Q: A tryptophan sits in a loop near the start of this target, a HypC/HybG/HupF family hydrogenase formation chaperone from the TACK group. What can substitutions in a 73-residue minibinder teach about binding it?

Target: MCWGVPGKVVKVEGYSAIVDFGGGSKREVLLVVDDVKEGDFVVVHAGAAIEKIGRDELEELMGYYVEMADDPETKERIKEVMKEWLER

Starting binder: SEERLIELLAKRILKLIERVDDEEDLVKLYNLAVDVISDFAKESGDKEKLDKIARDVKEELKKSYDDKLRKNQ

Computed backbone of the complex, before any changes:
């Protein structure tokens, strides 16, 4: 089963962060890992950021989600988010 | 396993509760933590087992939260 969903940290608020999951979808998540900064990428499961990941791991993980998606619209949406996040 | 992950999350959350001194922040942390544990249990393949573990974890979180509030008062 997938471990969690990747997201980009927009703002850190002590023990929590606002995370962008793509397409303007943002949520407050609990930080259970240390040293998270704005612009970092995290894996979120059940409302908690359980892992901080680098750009290479992000690309690998999102590629997996593209492959797992059932429909072309979802695949394309994931690819657009990948492009947006990895350009910077 | 899912059981190990929920126990790990509980440990980390309990440590956070111990370190948060501001009462407003403590309330926000507790509410968010309860939601995290509850959502985790909903996604489980063995729902009955993980529901019980989640309930026990939430009881531990509540005891820690209540103790912290009493010390602040």

A: Every structure and effect on binding here is a computed best guess, not a measurement. Each mutant is built on the best design so far, the reference. Residues belong to the binder unless marked as the target's.

Q: The starting binder has no reliable pose, so its contacts are unknown. Would R12V in helix 1 with K28I in helix 2 mature affinity?

A: No, predicted affinity erodes. The pose remains uncertain, leaving no contacts to explain why.

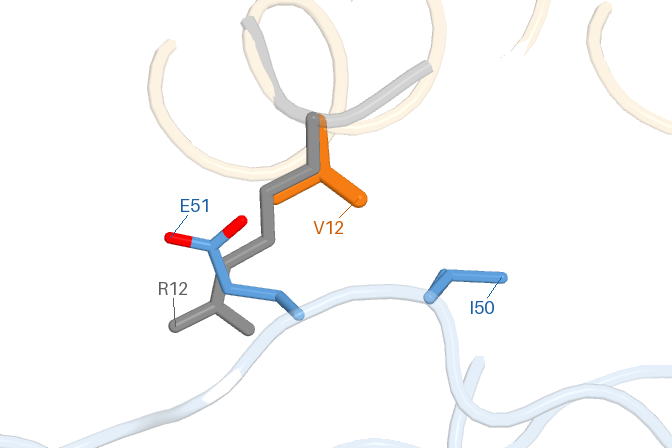
R12V near target I50 and E51, with the old side chain gray, the new one orange and target residues blue. Throughout, dashed lines are the polar contacts of just the one model drawn; the description keeps to bonds found in a majority of the models.

Q: Could L5V, K28Q, L32Y and V36I, on that same unplaced binder, weaken the interaction?

A: Yes, they are predicted to weaken it. This mutant also finds no convincing placement, and the start remains the reference.

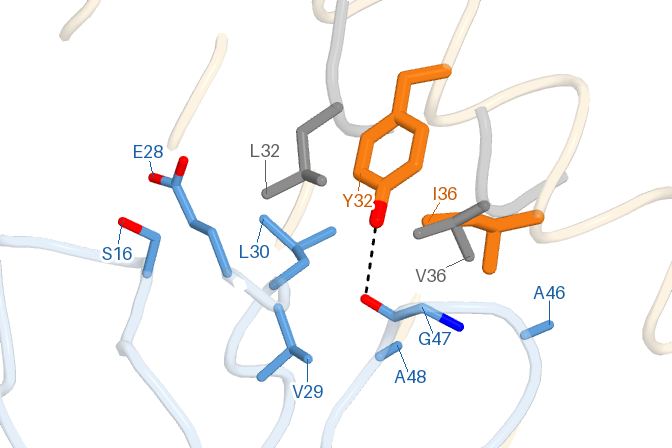
V36I and L32Y near target S16, E28, L30 and A46.

Q: Is binding gained or reduced with L9I and K28R, again with no known contacts beforehand?

A: Gained, by a large predicted margin, and both carry forward. A pose emerges with I9 against target V32 and R28 in a salt bridge with target E28. Branched isoleucine may fit the nonpolar surface, and arginine may pair with the acid better than lysine, but neither is tested alone.

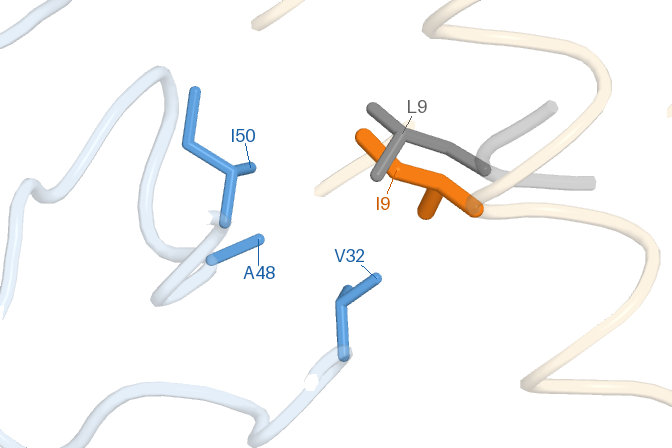
L9I near target V32, A48 and I50.

Q: L32 in helix 2 rests on target L30, while K62 in helix 3 has no lasting contact. Compared with the reference, does L32M with K62L improve binding?

A: Yes, modelled binding improves, and both are kept. M32 spreads across target S16, E28, V29 and L30, while L62 stays off the target. Flexible methionine plausibly follows these strands more closely, though K62L could contribute indirectly.

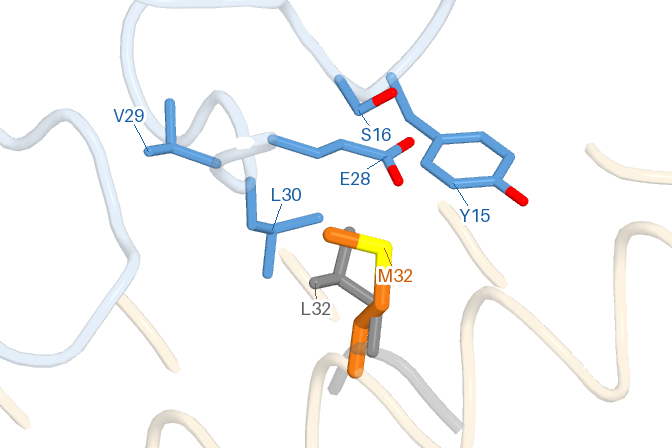
L32M near target S16, E28, V29 and L30.

Q: In helix 2, A33 grazes target L30, and F40 lies against target H45 and A46. Is A33G with F40Y harmful or helpful?

A: Very harmful, in the prediction. G33 loses its light contact, while Y40 keeps both partners. Glycine may loosen the helix, or tyrosine's hydroxyl may be awkward to bury.

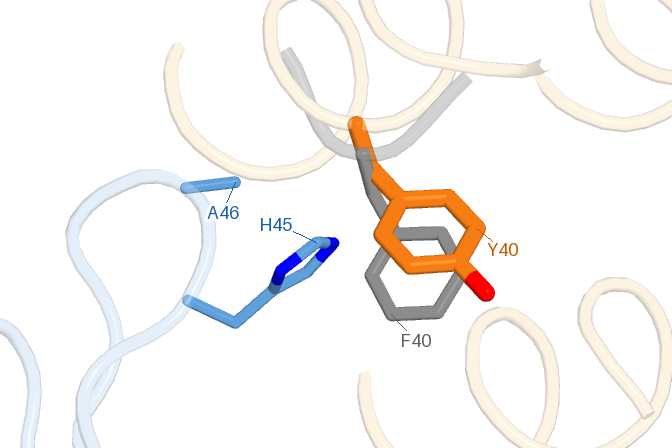
F40Y beside target H45 and A46.

Q: M32 covers the target's strands, and V36 nestles against target L30, G47 and A48. Tell me whether M32F with V36N binds better or worse than the reference.

A: Far worse, as computed, with no dependable pose left. A rigid ring may not fit where methionine bends, and asparagine puts a polar amide on a nonpolar patch.

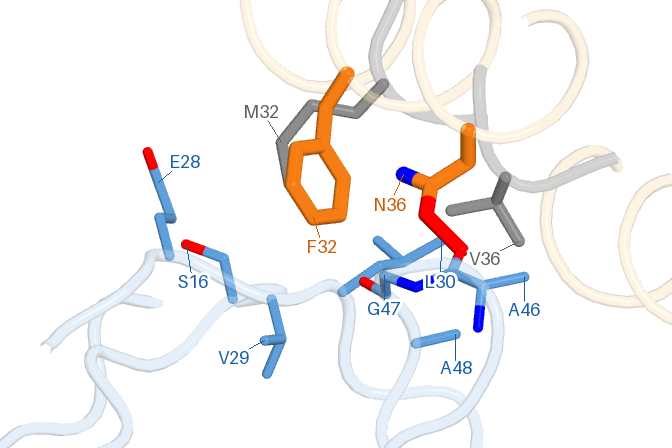
M32F and V36N near target E28, L30, G47 and A48.

Q: L5 touches target I50, and R12 meets target V32 and forms a salt bridge with target D34. V36 sits on its patch, and D39 touches target A46. Would L5F, R12F, V36R and D39L mature affinity?

A: No, predicted affinity erodes sharply, and the pose shifts. F5 adds target H45, A46 and A48, F12 spreads toward target Y15, and R36 hydrogen-bonds to the backbone of target A46 and G47. K15 takes over the salt bridge, but L39 disengages, I13 leaves target L30, and D25 loses a backbone hydrogen bond to target Y15. The added bulk probably displaces the helices, so new contacts need not mean a better fit.

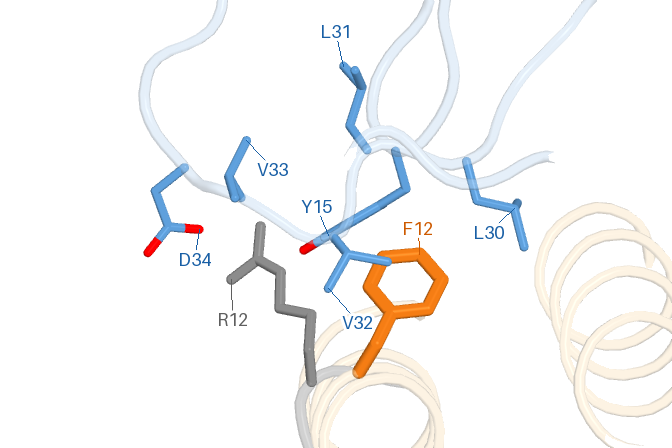
R12F near target Y15, L30, V32 and D34.

Q: A10 has no steady partner, L29 touches target Y15, A33 grazes target L30, and D39 meets target A46. Could A10G, L29V, A33G and D39N weaken the interaction?

A: Unlikely; they are predicted to strengthen it, and this mutant becomes the reference. Those positions keep their contacts. Elsewhere, R12 gains a hydrogen bond to the backbone of target I50, L16 reaches target L30, and V36 reaches target A46, although D25 loses its backbone bond. Smaller side chains may let the helices settle closer.

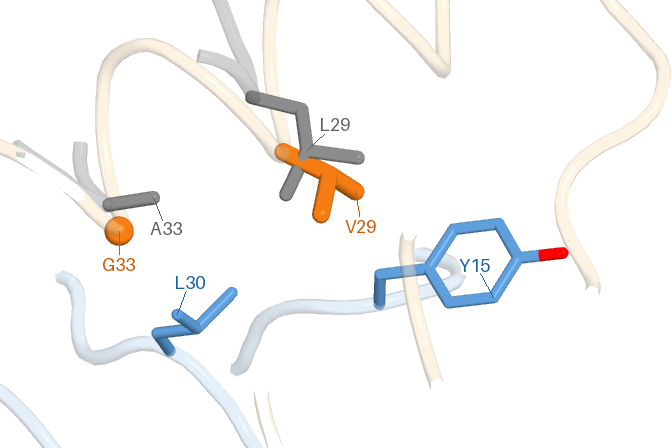
L29V and A33G near target Y15 and L30.

Q: R12 now touches target V32 and bonds to target I50, while L16 in helix 1 meets target Y15 and L30. Is binding gained or reduced with R12E and L16M?

A: Greatly reduced, by prediction. M16 adds target L31 and V32, but E12 loses the hydrogen bond and only brushes target V32. Glutamate cannot donate that bond and may be repelled by target D34.

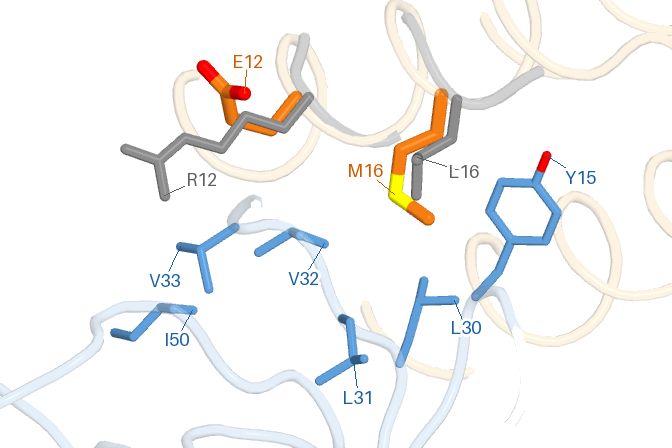
L16M and R12E near target Y15, L30, V32 and I50.

Q: I13 leans on target L30, V36 on target L30 and A46 through A48, and F40 on target H45 and A46. Compared with the reference, do I13V, V36I and F40Y improve binding?

A: No, modelled binding declines. I36 keeps its partners and L5 gains target H45, but V13 only skims the surface, Y40 loses target H45, and N39 loses target A46. Packing probably loosens. F40Y has now appeared in two losing mutants, though never alone.

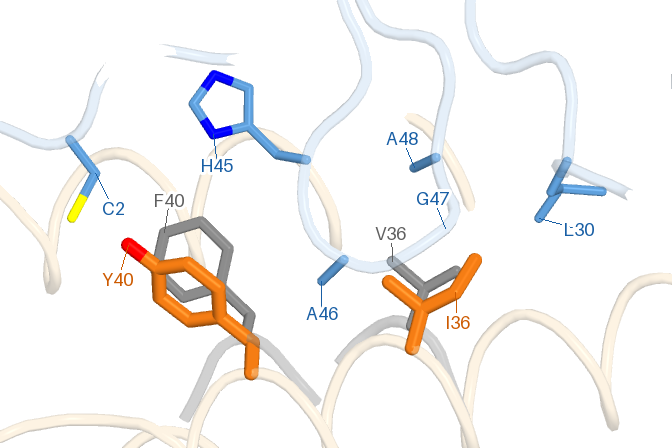
V36I and F40Y near target L30, H45, A46 and A48.

Q: With R12 bonded to target I50, M32 on the strands and N39 against target A46, are R12Q, M32L and N39Q harmful or helpful?

A: They are predicted to be very harmful, and the pose becomes unreliable. An earlier reference holds a pose with L32, so losing arginine or lengthening residue 39 probably contributes.

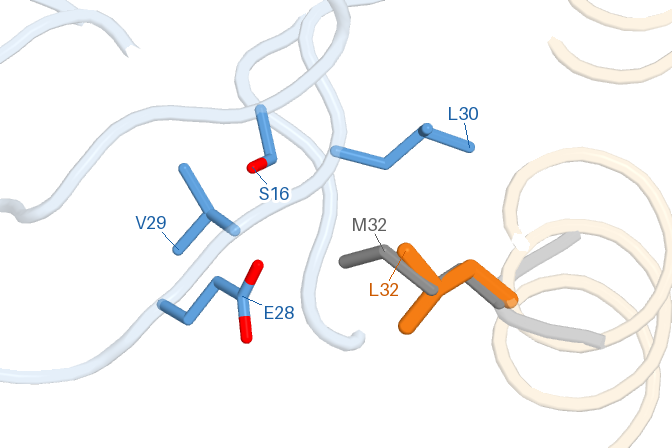
M32L near target S16, E28, V29 and L30.

Q: Neither E2 in helix 1 nor D67 in helix 3 steadily touches the target. Tell me whether E2M with D67K binds better or worse.

A: Far worse, as modelled. Neither new residue makes a lasting contact, and V36 slips off target A46. The contacts do not explain so large a drop.

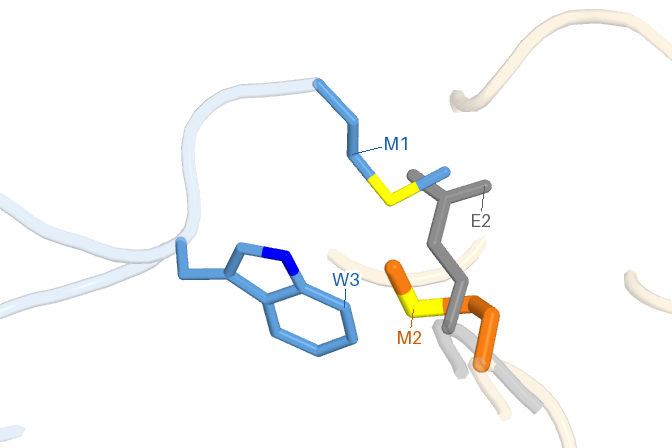
E2M near target M1 and W3.

Q: R28 hydrogen-bonds to target S16 and pairs with target E28, both also touched by M32. Would R28K with M32S mature affinity?

A: No, expected affinity erodes. K28 loses both interactions, S32 retains only target L30, and V36 leaves target A46. Positive charge alone seems insufficient at position 28, and serine is probably too short to cover the strands.

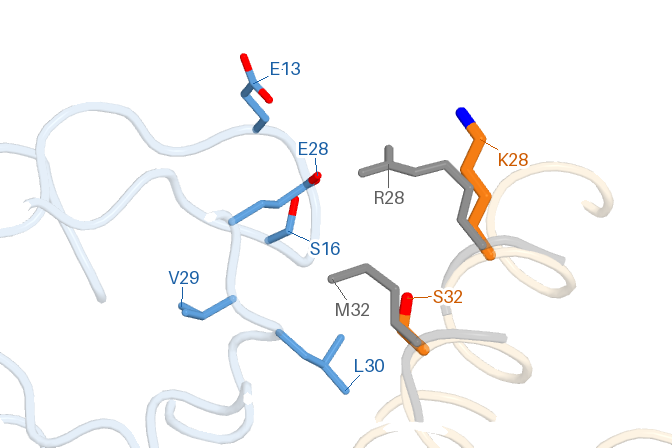
M32S and R28K near target S16, E28 and L30.

Q: E2 has no steady partner, R12 holds target V32 and I50, and R28 holds target S16 and E28. Could E2F, R12T and R28F weaken the interaction?

A: Yes, the predicted weakening is severe, and no trustworthy pose remains. Removing both arginines probably costs polar links that orient the binder.

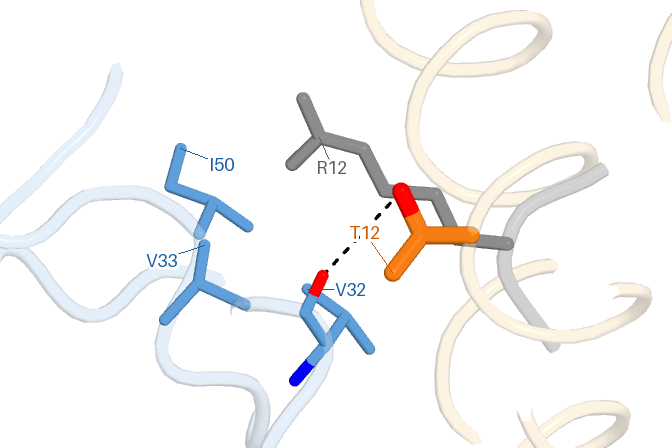
R12T near target V32, V33 and I50.

Q: In helix 2, D25 touches target Y15 and N39 touches target A46. Is binding gained or reduced with D25I and N39V?

A: Much reduced, as computed, with no clear placement. These positions may prefer polar side chains that tolerate partial exposure to water, though their effects cannot be separated.

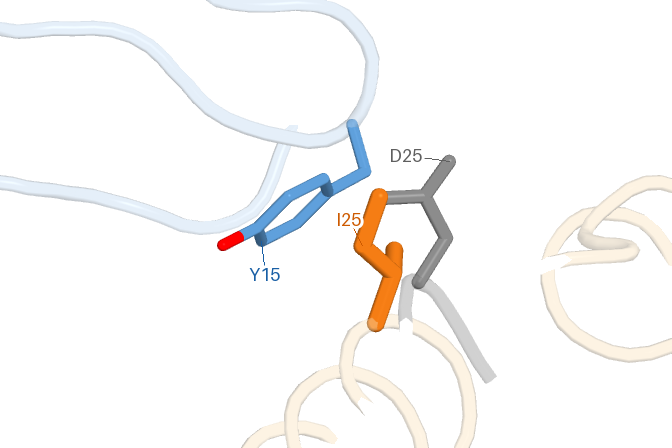
D25I beside target Y15.

Q: In helix 2, E43 grazes target A46 and S44 has no steady contact, nor does N72 in helix 3. Compared with the reference, do E43M, S44H and N72L improve binding?

A: Yes, predicted binding improves, and all three are kept. M43 lies against target H45 and A46, while H44 meets the tryptophan, target W3, and hydrogen-bonds to target H45. L72 stays clear, so the gain plausibly comes from extending the interface along helix 2.

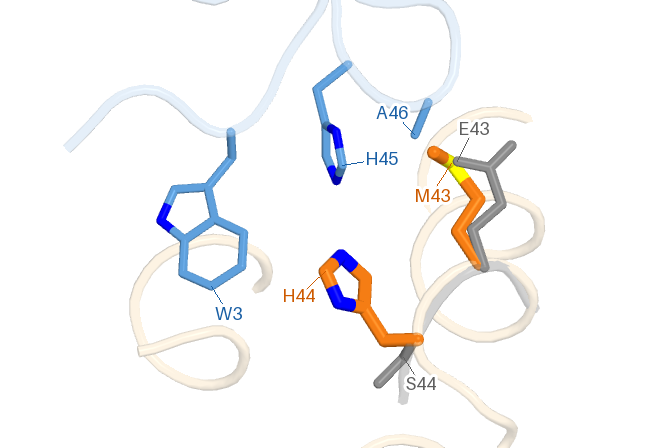
E43M and S44H near target W3, H45 and A46.

Q: Which design is best overall?

A: That mutant, which has a confident modelled interface and is predicted to bind far better than the start. It carries L9I, A10G, K28R, L29V, L32M, A33G, D39N, E43M, S44H, K62L and N72L.

Final binder: SEERLIELIGKRILKLIERVDDEEDLVRVYNMGVDVISNFAKMHGDKEKLDKIARDVKEELLKSYDDKLRKLQ

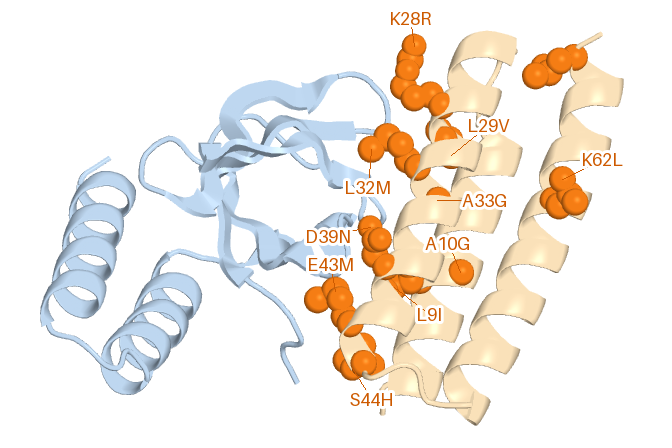
The final complex, with the target pale blue, the binder pale orange and side chains that differ from the start as orange spheres.

Q: What does this target want from a binder?

A: The predictions favor moderately sized nonpolar side chains across two helices. I13, L16, M32 and V36 surround target L30, with flexible methionine at 32 and compact valine at 36. I9 ends up against target I50, and V20 and V29 against target Y15. F40 and M43 cover target H45 and A46, while H44 offers a ring that both packs and hydrogen-bonds.

They also favor arginine at 12 for the backbone of target I50, polar residues at 25 and 39, and a salt bridge from R19 to target D34. R28 accompanies the first reliable pose but has no steady contact in the final interface, so its lasting role is uncertain.

They disfavor replacing R12, rings or serine at 32, larger or polar residues at 36, and tyrosine at 40. Each preference is an inference from substitutions made in groups.